# Editing an antibody against a DUF2812 protein

The target is a DUF2812 domain-containing protein from Alteromonadaceae: MGLLTGFKKSSLEKKFRKSDWVIIQSIPFAQFEQLIVDYVDSGWEIEDDYVRLQEDTPKWECILKKGTSILTCIWTMKAHGQVYGPSRVLNGLAEKLNMKPTTTISQPWF

The starting antibody Fv, numbered sequentially along each chain, is: VH: QITLKESGPTLVKPTQTLTLTCTFSGFSLDPRRTAISWIRQPPGKALEWLASIYRRGGKTYNPSLKSRLTVTKDTSKNQVVLTMTNMDPVDTATYYCARFYYWRFDYWGQGTLVTVSS VL: DIQMTQSPSSLSTSVGDRVTITCRASQDINKFLAWYQQKPGKAPKLLIYDSTTLQSGVASRFSGSGSGTDFTFTISSLQPEDVATYFCQQSIKLHPTFGQGTKLEIK

In silico complex, binder last:
Amino acid sequence: MGLLTGFKKSSLEKKFRKSDWVIIQSIPFAQFEQLIVDYVDSGWEIEDDYVRLQEDTPKWECILKKGTSILTCIWTMKAHGQVYGPSRVLNGLAEKLNMKPTTTISQPWF
Amino acid sequence: QITLKESGPTLVKPTQTLTLTCTFSGFSLDPRRTAISWIRQPPGKALEWLASIYRRGGKTYNPSLKSRLTVTKDTSKNQVVLTMTNMDPVDTATYYCARFYYWRFDYWGQGTLVTVSS
Amino acid sequence: DIQMTQSPSSLSTSVGDRVTITCRASQDINKFLAWYQQKPGKAPKLLIYDSTTLQSGVASRFSGSGSGTDFTFTISSLQPEDVATYFCQQSIKLHPTFGQGTKLEIK
Repeated sequence: MGLLTGFKKSSLEKKFRKSDWVIIQSIPFAQFEQLIVDYVDSGWEIEDDYVRLQEDTPKWECILKKGTSILTCIWTMKAHGQVYGPSRVLNGLAEKLNMKPTTTISQPWF
Repeated sequence: QITLKESGPTLVKPTQTLTLTCTFSGFSLDPRRTAISWIRQPPGKALEWLASIYRRGGKTYNPSLKSRLTVTKDTSKNQVVLTMTNMDPVDTATYYCARFYYWRFDYWGQGTLVTVSS
Repeated sequence: DIQMTQSPSSLSTSVGDRVTITCRASQDINKFLAWYQQKPGKAPKLLIYDSTTLQSGVASRFSGSGSGTDFTFTISSLQPEDVATYFCQQSIKLHPTFGQGTKLEIK
């Protein structure tokens, strides 16, 4: 259990460093739902159909695309909202949320 | 009072491009989760969602029709414009614009029937 | 796409009768279903959203129930002005899909 989680964590963190990606974690429900709406309103496309999210949803995911940029948005009831992708996009979001983007995963949602 | 009204041609020939305008009043797109949507209904058939457009120009399209659809807005005139290319007789329908609010269509225009024939 | 299937396709009943219409989704849509009334030649009117919540200004004789894949719309006592086509819409996705409708007539 811990060994498999540690492998997934390390693999993702390596990808962040290699791709100049960051993650924002522990986003509260209202802000997480709102950021997805804001990205769609700003011309980002949902890769798959957006499925309506509720706060008690155990696990939820969507992928947003604009040009070559990809944002992975994940909600879990226990770890709350996660967004990862290119730092040039997410540094602006982190500033708006008053949250810190990182290249390490402090609380794995998986 | 919230109103929406569709305007544009009622007869279009096959292969032509349809352009429809939705003029709305009594609300703004500024509230969260508010969009103007286009929905069509072929005679005697189910409603089919086409596209939605939001305050800052974000758009969503029916995937099966996306290559034929463009939606734009002019916020200063409270207007939304739908363009649909390469019209075919199977596209004959009543076209509605509606307010999409919080996951539902709470206000609708009267609709405009567009007939596609030679 | 989520397919929405209504039953029956048409229905003829008397004023004062209880009317029941069903809607089935091809996959779990939670409670996220809306019901609309469409009179001939008119635009749809929203009656119920999130399966059970009555839209403001809608008569209390209209009600809805269900969750998951099976949903029911009820008119407790049919009135002459209720002659219309009724249809459902899933609201779980940004790409909404609609039922084919149930035409309601008075005998």

None of these antibodies has been made or tested, so every structure and binding outcome is a prediction.

## Candidate 1

What happens with heavy Y54->L, heavy G58->D and light K93->Y? The candidate scores far below the starting design, our initial template, and cannot be placed reliably. In the template, heavy Y54 rests against target D41, heavy G58 shares a backbone hydrogen bond with it, and light K93 forms a salt bridge with target D49. Adding an acid near one aspartate while removing the other's partner may explain the drop.

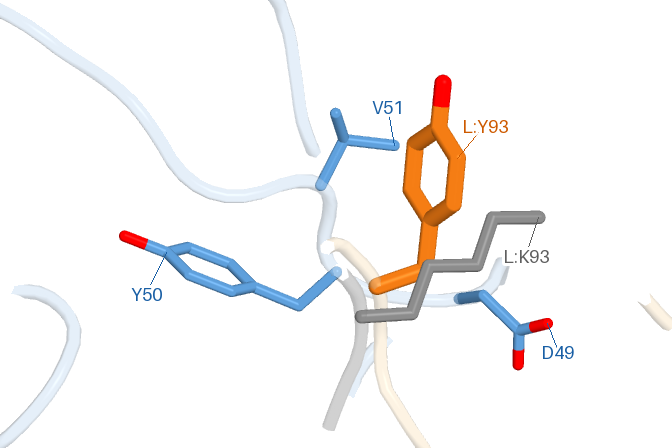
Light K93->Y is overlaid on the template's pose near target D49, Y50 and V51, with the old side chain gray, the new orange and the target blue. Here and below, any dashes link polar atoms that lie close in one sampled model; some don't hold up in repeat predictions, and the text doesn't count them.

## Candidate 2

How do heavy R32->Q, heavy G57->N and light L94->V fare? Computed binding goes down. Originally, heavy R32 hydrogen-bonds to target Q34, heavy G57 grazes target D41, and light L94 just reaches target I46 and Y50. A shorter valine might lose that reach, but the new pose is uncertain.

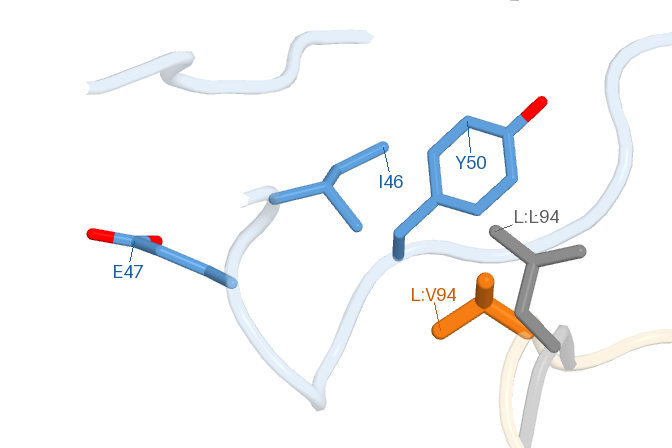
Light L94->V is shown beside target I46, E47 and Y50.

## Candidate 3

What if heavy R32->Q comes with light F32->Y and H95->K? The candidate scores about level with the template, which stays. Heavy Q32 still touches target Q34 but loses the hydrogen bond, while light Y32 keeps its contacts and adds a hydrogen bond to target Q54. These may offset each other. Light position 95 has no steady contact either way.

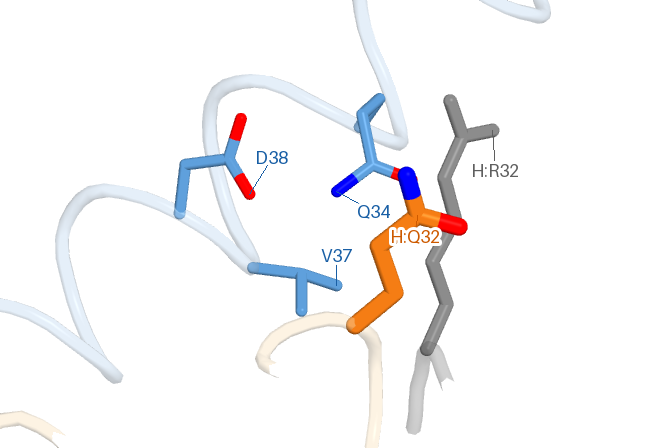
Heavy R32->Q appears with target Q34, V37 and D38.

## Candidate 4

Where do heavy Y54->D, R56->K and G58->P lead? This candidate underperforms badly in silico, with no dependable pose. All three original residues meet target D41. Heavy R56 forms a salt bridge there and also hydrogen-bonds to target S42 and the D38 backbone. Proline lacks a backbone NH and restricts the loop's shape, while the new aspartate may repel target D41.

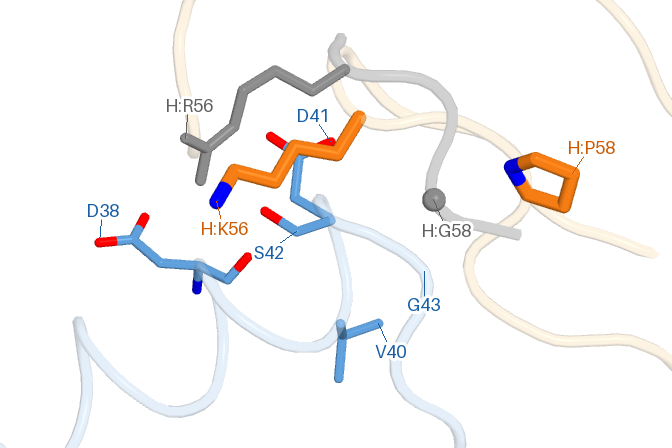
Heavy R56->K and G58->P are overlaid on the template's pose near target D38, D41 and S42.

## Candidate 5

What comes of heavy R32->Q, R33->Y, R56->Y and W103->Q? By the model, binding is far less likely, and the pose is unresolved. The edits remove the arginines paired with target E33 and D41, along with the ring lying against target Y50 and R52. Their separate costs are unknown.

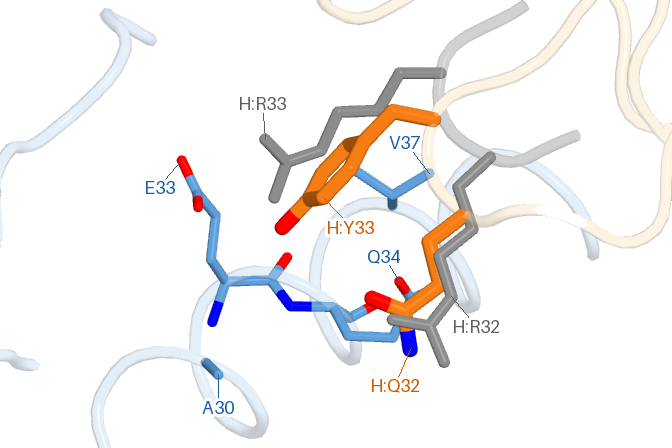
Heavy R33->Y and R32->Q are drawn with target E33, Q34 and V37.

## Candidate 6

How does the model treat heavy R55->S, heavy R56->E and light S91->Y? The candidate scores below the template and has no clear placement. Heavy R55 bonds to target D41 through its backbone, as serine also could, but heavy E56 would face that aspartate with a like charge. Light S91, which skims target R52, also becomes much bulkier.

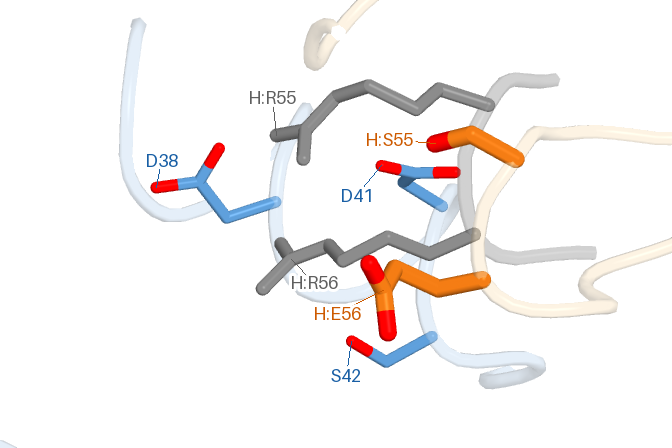
Heavy R56->E and R55->S appear beside target D38, D41 and S42.

## Candidate 7

What about heavy Y54->N, heavy R56->N and light L94->F? The result is far inferior by the score. Target D41 loses both an aromatic neighbor and a positive partner, and a rigid ring replaces the leucine near target I46 and Y50. Without a trustworthy pose, the cause remains open.

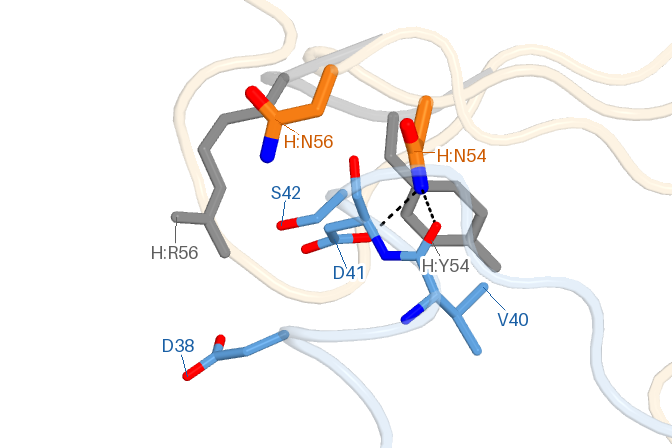
Heavy R56->N and Y54->N are shown with target D38, V40 and D41.

## Candidate 8

What follows from heavy R56->M with light K31->D and K93->D? Computed binding falls sharply, and no reliable pose emerges. The bases paired with target D41 and D49 are gone, as is the lysine brushing target Q54. Such a negative shift plausibly suits this aspartate-rich surface poorly.

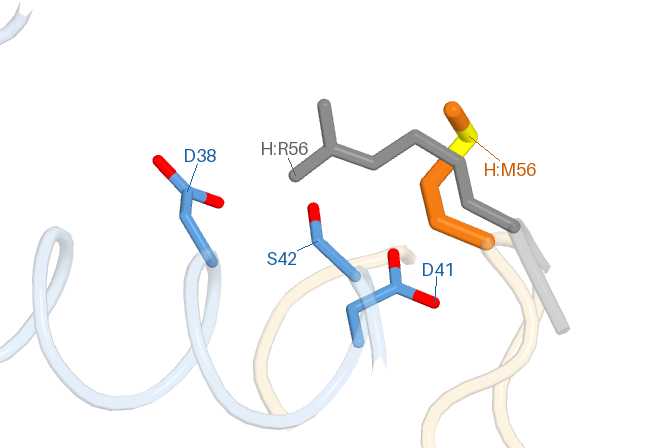
Heavy R56->M is overlaid on the template's pose beside target D38, D41 and S42.

## Candidate 9

How do heavy R56->P, light N30->Q and light H95->Y compare with the template? They underperform in silico, leaving the pose uncertain. The two light positions have little or no target contact beforehand. Suspicion therefore falls on proline, which cannot reproduce arginine's hydrogen bonds around target D41.

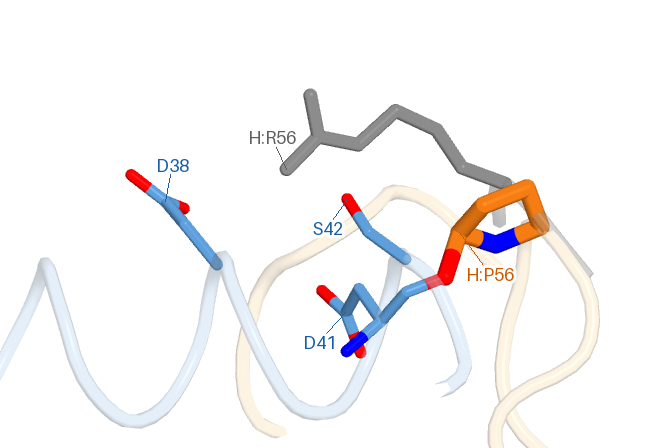
Heavy R56->P is drawn near target D38, D41 and S42.

## Candidate 10

What is the effect of heavy R33->Y, Y54->N and R55->Y? The candidate scores far below the template and cannot be positioned with confidence. It gives up the salt bridge to target E33 and the ring against target D41. Every candidate so far lacking that ring does very poorly, which suggests that it matters.

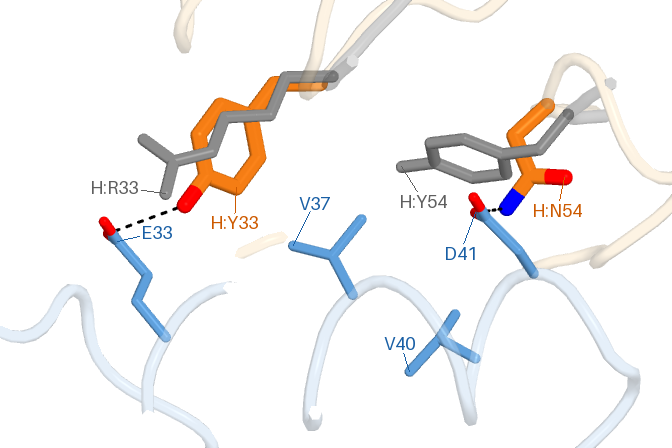
Heavy R33->Y and Y54->N appear with target E33, V37 and D41.

## Candidate 11

Where do heavy R32->E, heavy R33->G and light L94->M take the design? Computed binding goes up, and this becomes the template. Light M94 settles against target V40 and Y50, where leucine only skimmed the surface, and heavy Y54 gains contact with target V40. Flexible methionine may fit this nonpolar patch better. That could outweigh losing the bonds to target Q34 and E33 and placing heavy E32 near the like charge of target D38.

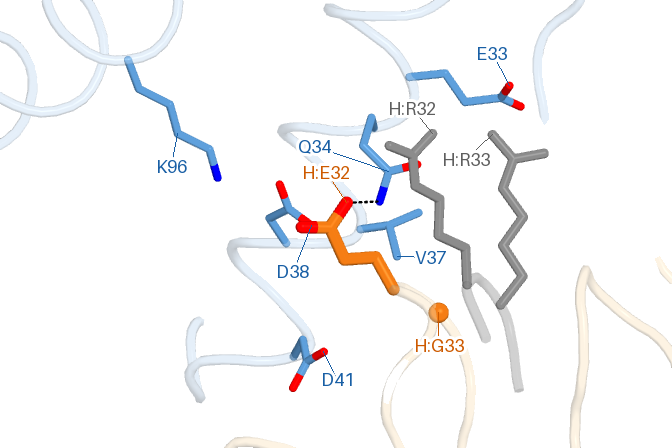
Heavy R32->E and R33->G are shown among target E33, Q34, V37 and D38.

## Candidate 12

What do heavy G58->R, light F32->Y and light S91->D do to this template? They make binding far less likely, by the model, and leave no convincing pose. Light Y32 is tolerated in candidate 3, which points toward the other edits. The backbone bond from heavy G58 to target D41 may need glycine's flexibility, or aspartate may fit poorly where light S91 grazes target R52.

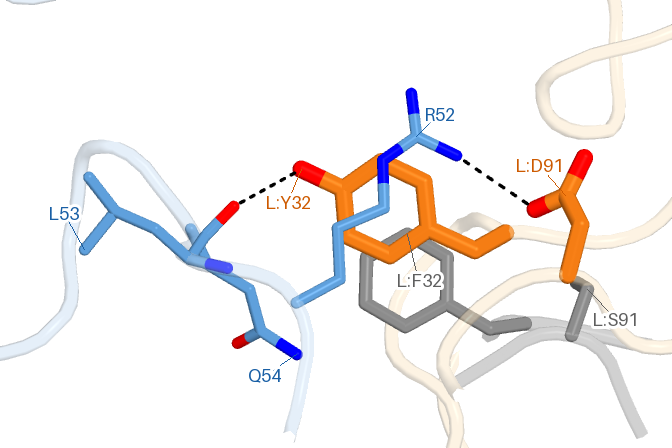
Light F32->Y and S91->D are drawn beside target R52, L53 and Q54.

## Candidate 13

How about heavy S28->P, heavy W103->F and light I92->V? This candidate outperforms the template in silico and replaces it. Heavy F103 still lies against target Y50 and R52. Light V92 loses contact with target V51 but keeps the backbone bond to target R52, while heavy position 28 has no steady contact. Light K93 and H95 gain contact with target D49, so the smaller side chains may let the loops sit closer.

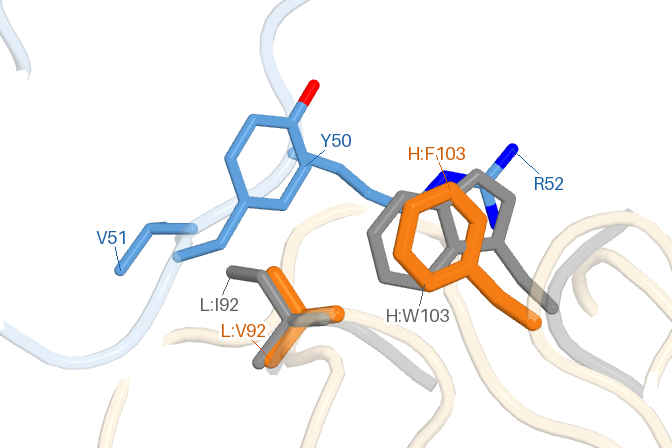
Light I92->V and heavy W103->F appear with target Y50, V51 and R52.

## Candidate 14

What results from heavy Y54->E, heavy R56->K and light K31->Y? Computed binding drops steeply, and the pose becomes unreliable. An acid replaces the ring covering target V40 and D41, probably trading close contact for repulsion. Lysine keeps the charge at heavy 56 but lacks arginine's branched tip, and light K31 has only a faint contact with target Q54 to lose.

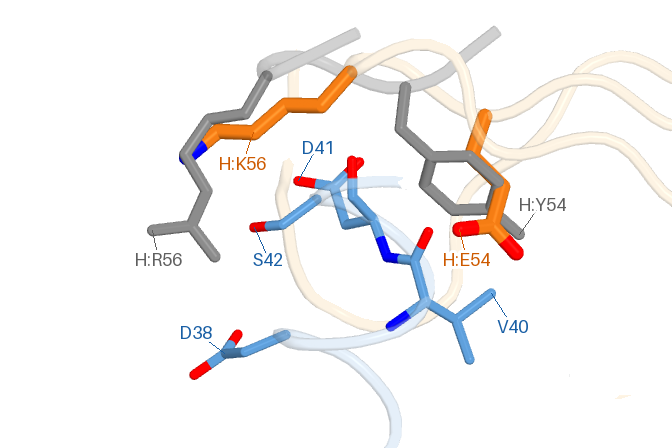
Heavy R56->K and Y54->E are shown near target D38, V40 and D41.

## Candidate 15

What happens with heavy E32->S, R56->N and Y102->N plus light H95->P? Computed binding is essentially unchanged, so the template stays. Heavy S32 replaces a like-charge encounter with a hydrogen bond to target D38. Heavy N56 loses the salt bridge but still hydrogen-bonds to target D41, so a charge there seems dispensable in this setting. Heavy position 102 remains marginal at target R52. Light P95 loses contact with target D49, and light M94 with target V40 and Y50, perhaps cancelling any gain.

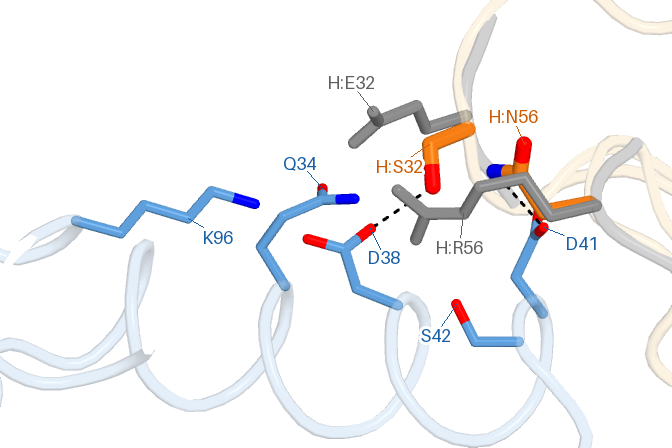
Heavy R56->N and E32->S are drawn with target D38, D41 and S42.

## Candidate 16

How do heavy Y54->W, heavy R56->N and light V92->I fare? They score about even with the template and are not kept. Tryptophan preserves the ring against target V40 and D41, and asparagine again hydrogen-bonds to the latter. Light I92 adds contact with target V51 and R52, heavy F103 with target V37, and light K31 with target Q54. In a possible trade, light K93 and H95 no longer press against target D49.

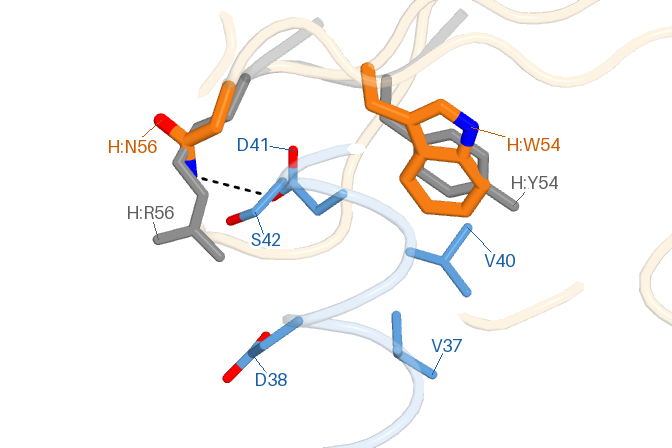
Heavy R56->N and Y54->W appear beside target V40, D41 and S42.

## Candidate 17

What comes of heavy Y102->D and F103->Y with light K31->H and S51->A? The candidate is superior by the score and becomes the template. Heavy D102 turns a glancing contact with target R52 into a salt bridge, while light D50 loses its own bridge to that arginine. Heavy Y103 keeps its ring contacts, reaches target V37 and hydrogen-bonds to target Y50.

Light H31 now hydrogen-bonds to target Q54, with light N30 also touching it, and light A51 makes no steady contact. Light K93 gains a bond to the backbone of target D48 as light H95 leaves target D49. The added polar pairings probably help, though no single edit can be credited.

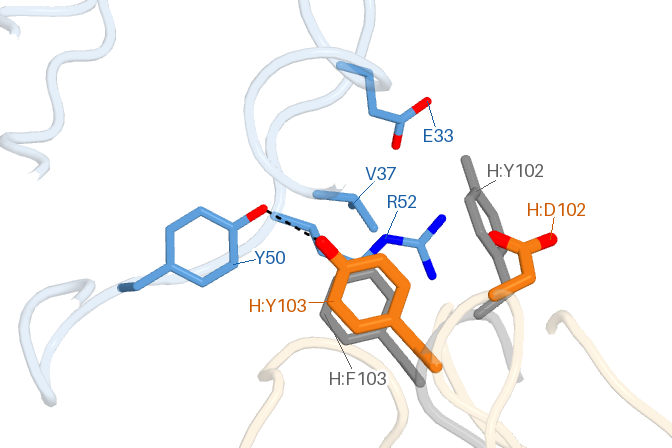
Heavy F103->Y and Y102->D are shown with target V37, Y50 and R52.

## What the predictions favor

Candidate 17, which also carries the edits of candidates 11 and 13, is the best design and scores far above the start, with a confidently modelled interface: VH: QITLKESGPTLVKPTQTLTLTCTFSGFPLDPEGTAISWIRQPPGKALEWLASIYRRGGKTYNPSLKSRLTVTKDTSKNQVVLTMTNMDPVDTATYYCARFYDYRFDYWGQGTLVTVSS VL: DIQMTQSPSSLSTSVGDRVTITCRASQDINHFLAWYQQKPGKAPKLLIYDATTLQSGVASRFSGSGSGTDFTFTISSLQPEDVATYFCQQSVKMHPTFGQGTKLEIK

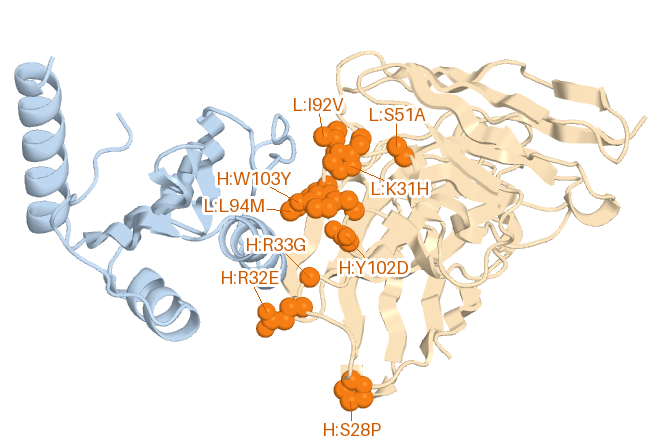
The final complex shows the target in pale blue and the antibody in pale orange, with side chains that differ from the start as orange spheres.

The predictions favor surrounding target D41, on its helix, with hydrogen bonds. Backbone bonds come from heavy G33, R55, R56 and G58, alongside an aromatic ring at heavy 54. Heavy 56 seems to suit a hydrogen-bond donor: arginine also supplies a salt bridge, but asparagine appears in two candidates that hold level.

The nonpolar patch of target V37, V40, I46 and Y50 is well served by methionine at light 94. An aromatic ring at heavy 103 spans target Y50 and R52, with tyrosine adding a hydrogen bond. Target R52 pairs with an acid at heavy 102, the light F32 ring and the backbone of light 91 and 92. Target Q54 takes polar partners at light 30 and 31, and light K93 reaches the backbone of target D48.

The predictions argue against losing the ring at heavy 54, replacing heavy G58 or light K93, and placing acids at heavy 54, 56 or 58, next to target D41. Because every candidate combines several edits, these preferences remain inferences.